The target was the type III pantothenate kinase of Hahella chejuensis.

Target sequence: MKELDLDAGNSGLKWRLVESGRVIDRGIIIYGANAQKWSMPTKGACRAFVSSVSSKEVDDAIREVLKDIKDVFWAKTASSYGSLVNAYADYASLGVDRWLALIAAYSKYPEDLCVIDCGTAVTVDYVDKFGVHKGGYIAPGGALMLKSLNVNTAALKGTYGYDSELIPGSSTRECIERGVYYMQKAFVLSVARRCAESRIVCTGGGVKALLGNDEAYTYVEDLVLDGLRIVANAVPVN

Starting minibinder sequence: DEAEEDFIQRLDGLAERLMLADPSEAEGIAQQIEQLAKDYGVLLRIDISPDGQPYQIKFKGPDDQ

A model of the two together, with the target as the first chain:
């Protein structure tokens, strides 16, 4: 039995096709003017599970792509999942992506956690060993920081990527790239050190380039999709 | 395996850059994604719209090789 898992963020969507507990196909969608051209292996998928923090337009495109799948489930943030307890006063306002990441991390490591997701935004969430969510932080990711400087500094043009060196730049391009890298690295290291005895669980693109292969960090390919799969496996099959 | 996890981690980073790229940047980033796939021996496809913008990346999961 094949099932499809979707994680729709603000800038793009990741999907996985799962069969017998194994990821057998995957893709990444970059949003654009022609959302109707998206394709996923929906033929032969009996169920689909969706996490979305995206726009109505993206959600509508997802519904169209998945229209022939018998059962489509949209994940929602809850006040609790097992012993995991959402700390937001308005629990539904915690993004479902952050909630699913917490479900995945705490399910695998039921201990004091610092959960860091380095995506389009960098999100940080703390959980104690009893499953109590302690809040967190949201900050722009590196690509978003670069984009903001291109928009806000008309004289700067071209592509700015991550630069792994902390040496001061000697060109406008280098100053921007190294400044963004510096801000990202300093922020992630600082939020990780805030809880000295927590397990630091990291996910998202480029996080290893930012932190290195330090054994102090637990790297997971994709906490949001892993959390979505945990929730999906708990849904009875008719 | 560690090499496949490293590939996916690097791919996700480039994809995030592509998601936010201006049109003038997109082709260069897509070329870096293709080169990354070649370096790791991963079969990968980037779908490109008629106006030259990458909009979808597809590749096989770790257990389908």

Every structure here was modelled, and every effect on binding came from a calculation rather than an experiment.

The first binder mutant, Q56N/D64E, came out level with the start in the prediction. On the binder's second strand, Q56 had rested against target I29 and hydrogen-bonded to the backbone of target S39. Asparagine kept that bond and traded I29 for the backbone of target K37. In the binder's tail, the longer E64 reached a salt bridge with target R22. Neither mutation was kept.

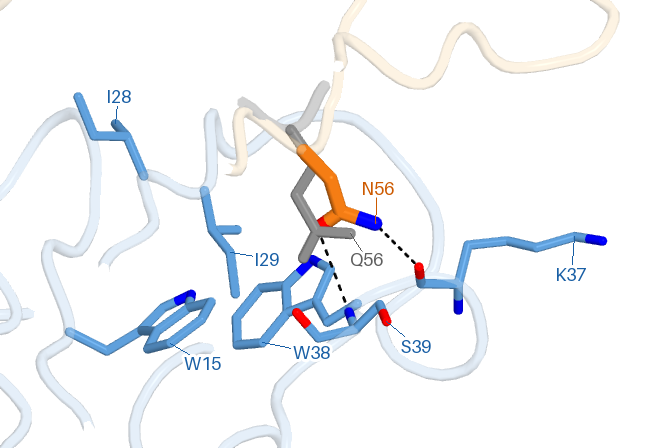
Binder mutation Q56N, with the old side chain in gray, the new one in orange, and target residues including I29, K37 and S39 in blue. In every panel, a dashed line is a polar contact in that particular model; the text goes by what most predictions agree on, which may be fewer bonds.

F59Y outperformed the start in silico and became the running best. Phenylalanine, on the same binder strand, had paired backbone to backbone with target R26 and leaned against it. Tyrosine did both and also reached target I28, so a broader fit across the paired strands may explain the gain.

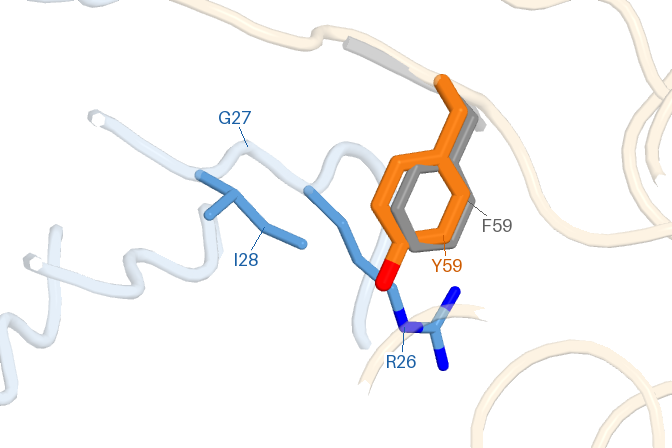
F59Y beside target R26, G27 and I28.

On that background, E5G made no real difference to predicted binding and was dropped. E5, in the binder's first helix, had only grazed target E221, and glycine scarcely met target K208 or E221. There was apparently little to lose.

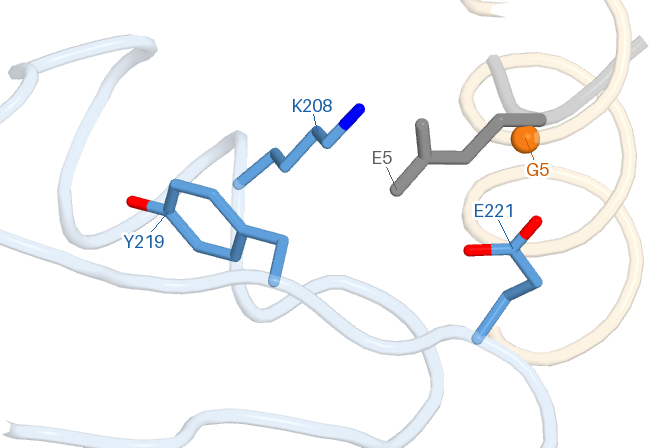
E5G with target K208, Y219 and E221.

R17I tied with the running best in the prediction. Further along that helix, arginine had lain against target Y162. Isoleucine settled against target T153 and L156 instead, and its backbone hydrogen-bonded to T153. It looked like an even exchange, and R17 stayed.

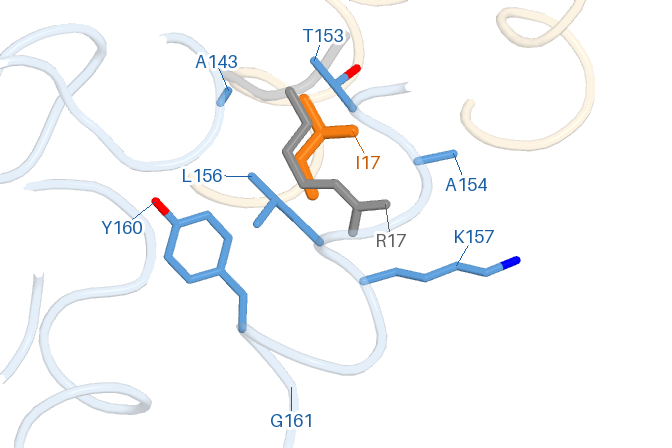
R17I near target T153, L156 and Y160.

With Y55Q/D64E, computed binding was essentially unchanged. Binder Q55 lost the tyrosine's contact with target K37 but preserved the backbone pairing with target I30, which needs no particular side chain. At binder position 64, glutamate gave up the aspartate's salt bridge to target R22. Both lost contacts seemed dispensable, and the pair was set aside.

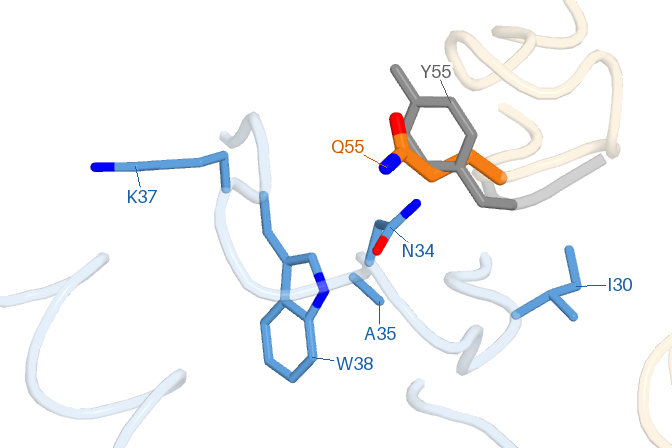
Y55Q with target I30, K37 and W38.

R17Q/P50G came out neither ahead nor behind in the prediction, leaving the running best in place. Glutamine replaced the arginine's packing against target Y162 with only glancing contacts. Binder position 50, in a loop, merely brushed target K37 as either proline or glycine. Neither original side chain appeared essential.

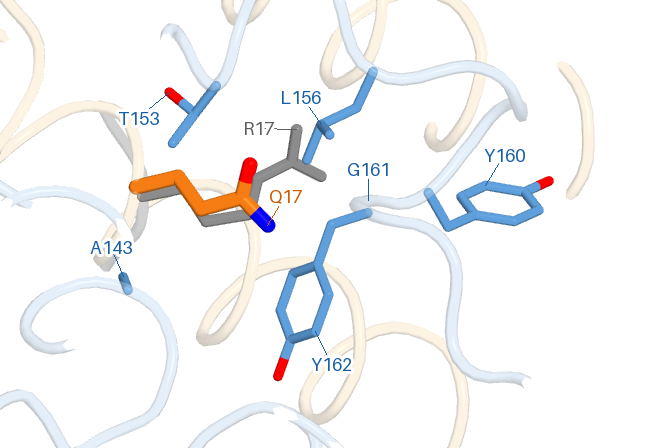
R17Q among target T153, L156, Y160 and Y162.

D12Y performed about as well as the running best in silico. The binder's aspartate had formed a salt bridge with target K14 while sitting near the like charge of target D222. Tyrosine lay against target K14, I28 and D222 and hydrogen-bonded to D222. Those contacts, and relief from repulsion, plausibly made up for the lost salt bridge. D12 was retained.

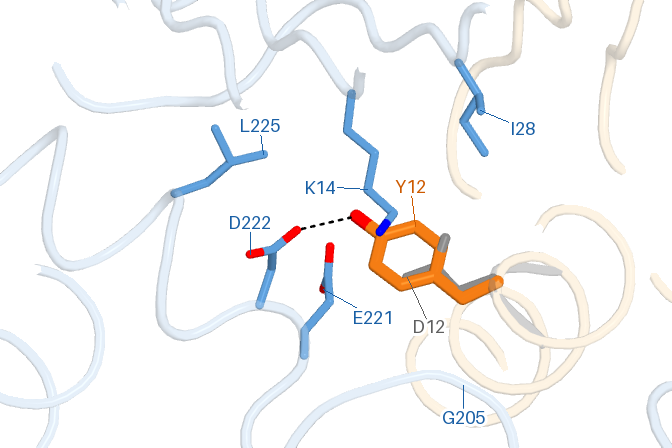
D12Y beside target K14, I28 and D222.

For L20Q, the prediction was a draw. Leucine, at the end of the binder's first helix, had nestled against target T120, A143 and L144. Glutamine still touched A143 and L144 and added a hydrogen bond to target S11. The site seemed to accept a polar group that found a partner, but the mutation was not adopted.

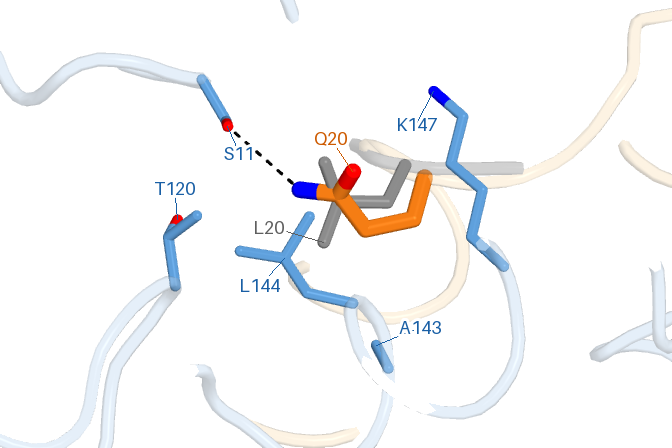
L20Q with target S11, A143 and L144.

At the same position, L20I matched the running best in silico. Isoleucine also left target T120 while holding on to target A143 and L144, and its backbone hydrogen-bonded to target K147. Every side chain tried here covered that small hydrophobic patch, which may be why they fared alike. Leucine stayed.

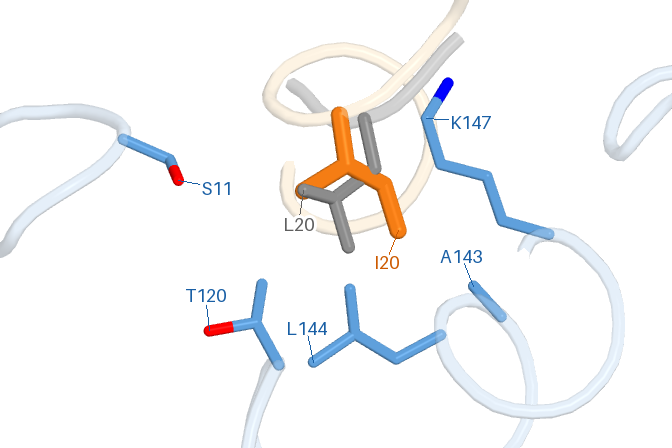
L20I with target A143, L144 and K147.

M19Q/D64V was predicted to bind worse and was discarded. The binder's methionine had fitted against target S11, G12 and I30. Glutamine hydrogen-bonded to the backbones of target S11 and Y31 but lost G12, while valine in the tail lost the salt bridge to target R22. That bridge had been lost before without a computed penalty, so suspicion fell on M19Q, although it was not tested alone.

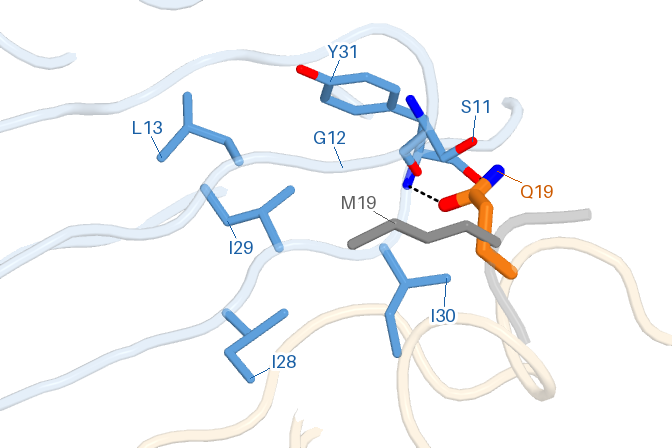
M19Q near target S11, G12, I30 and Y31.

M19E/Y55Q came out behind the running best in the prediction. Glutamate, too, bonded to the backbone of target Y31 and lost the methionine's contact with target G12. Binder Q55 stayed paired with target I30 and shifted from target K37 to Q36. Since Y55Q had been tolerated in another pair, position 19 was again the likelier cause. Stripping water from a polar side chain may have cost more than hydrogen bonding repaid. Neither mutation was kept.

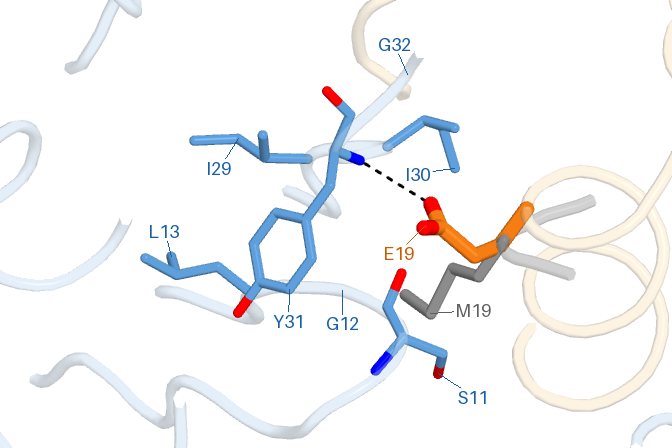
M19E near target S11, G12, I30 and Y31.

D12W/Q56W underperformed by a wide margin in silico and was rejected. Binder D12 had supplied the salt bridge to target K14, and Q56 had hydrogen-bonded to target S39. With both tryptophans, the binder could not be placed reliably, so there were no new contacts to interpret. Excess bulk was a reasonable guess, since the smaller tyrosine at 12 and asparagine at 56 had been tolerated, but either site or both could have been responsible.

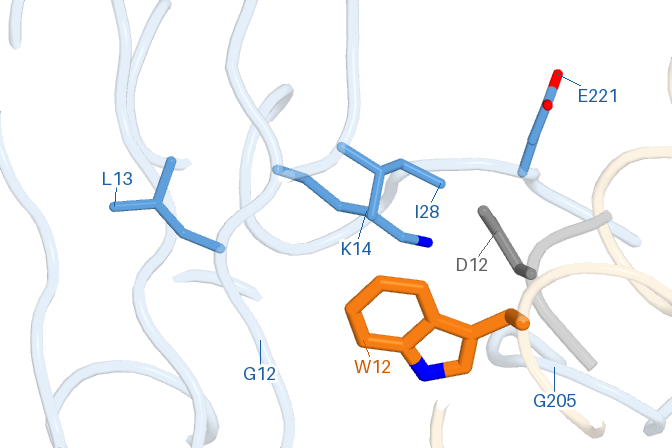
D12W with target K14, I28 and G205.

I8F/R17E came out ahead in the prediction, and both mutations joined F59Y in the running best. Binder F8 met the same target residues as isoleucine had, R26 and E221, but offered a flat ring, a shape that often suits arginine. Binder E17 kept the contact with target Y162 and added a hydrogen bond from its backbone to target T153. Elsewhere, binder E5 gained a salt bridge with target K208, while binder E4 lost its bridge to target R26. The credit could not be divided between the mutations.

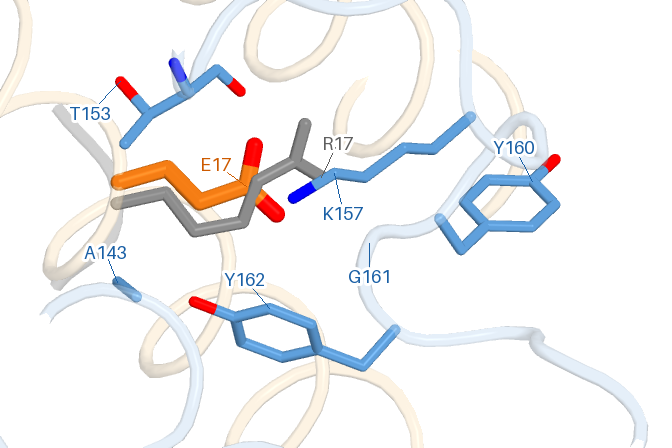
R17E among target T153, Y160 and Y162.

G61L left predicted binding about where the new running best had put it. Glycine, just past the binder's second strand, had hardly reached target R26, whereas leucine rested against it. An added contact from a loop was apparently not enough, and G61 remained.

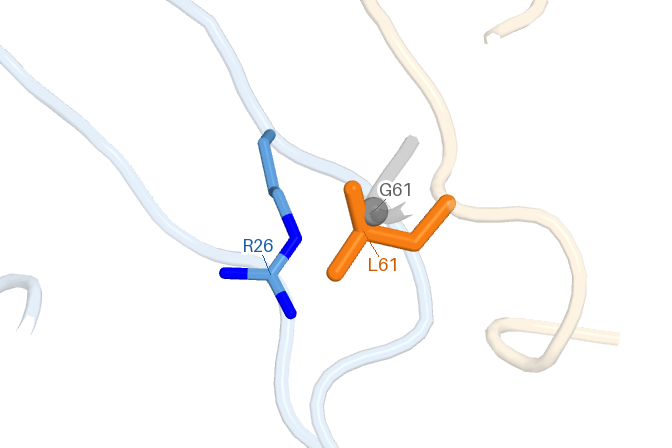
G61L beside target R26.

E4R/G13V was predicted to bind slightly better and became the running best. Binder E4 had lacked a steady partner, and arginine formed a salt bridge with target E221, though close to the positive charge of target R26. Binder G13 had only skimmed target G205, and valine filled out against both G205 and target Y160. Charge pairing, fuller packing or both could have supplied the small gain.

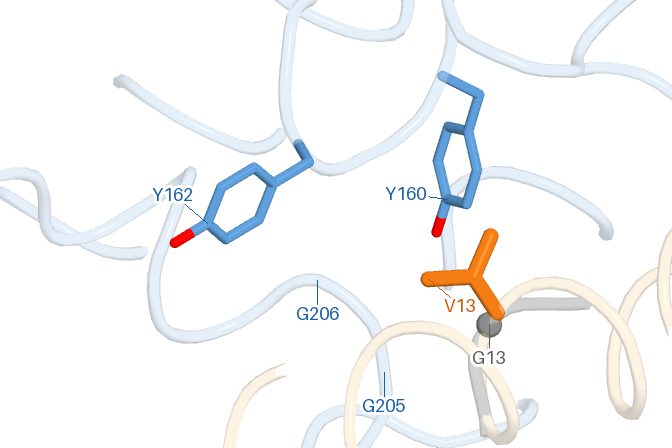
G13V with target Y160 and G205.

E16Q/Y59E fell far behind in the prediction and was not carried forward. Binder E16 had hydrogen-bonded to the side chain and backbone of target T120, whereas glutamine moved to target G119 and the backbone of C118. Binder Y59 had lain along target R26, G27 and I28, and glutamate lost both that packing and the backbone pairing with R26. Binder R4 also lost its salt bridge to target E221, and binder F8 its contact with target R26. Helix and strand were both disturbed, so neither mutation could take the blame alone.

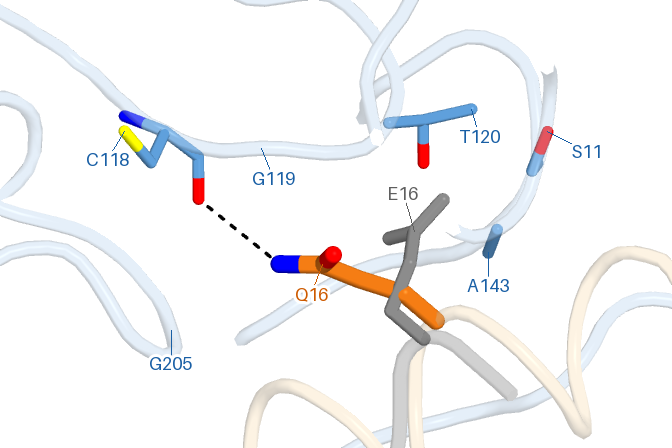
E16Q near target C118, G119 and T120.

The best design overall was therefore E4R/I8F/G13V/R17E/F59Y, which was predicted to bind far better than the start and had a confidently modelled interface.

Final sequence: DEAREDFFQRLDVLAEELMLADPSEAEGIAQQIEQLAKDYGVLLRIDISPDGQPYQIKYKGPDDQ

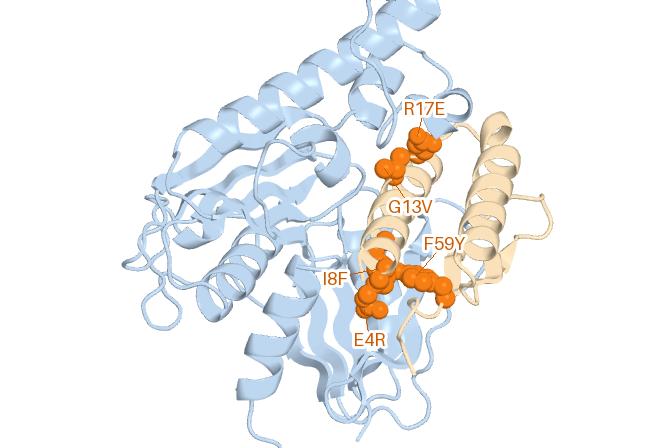
The final complex, with the target in pale blue, the binder in pale orange, and side chains that differ from the start as orange spheres.

So what did this target want from a binder? The predictions favored, first, a strand whose backbone at binder positions 55, 57 and 59 paired with target I30, I28 and R26. Position 55 accepted tyrosine or glutamine, and 56 either glutamine or asparagine. Position 59 did best with tyrosine lying across target R26 and I28, the only gain traced to a single mutation.

They also favored a helix mixing nonpolar packing with well-placed acids. Binder L11, A15 and L18, none of them varied, covered target I28 and I30. Methionine was the preferred residue at binder 19, while 20 accepted leucine, isoleucine or glutamine against target A143 and L144. Binder D12 paired with target K14, though tyrosine served equally, and binder E16 hydrogen-bonded to target T120. Further computed gains came in pairs: an aromatic ring at binder 8 with glutamate at 17 and, more modestly, arginine at 4 with valine at 13.

The changes to avoid, each seen only in double mutants, were glutamine or glutamate at binder 19, tryptophans at 12 and 56 together, and an amide at 16 combined with an acid at 59. Extra contacts from the binder's tail at 61 and 64 brought no evident benefit. The predictions favored keeping the paired strand and the helix's nonpolar face intact, and improving the fit around them.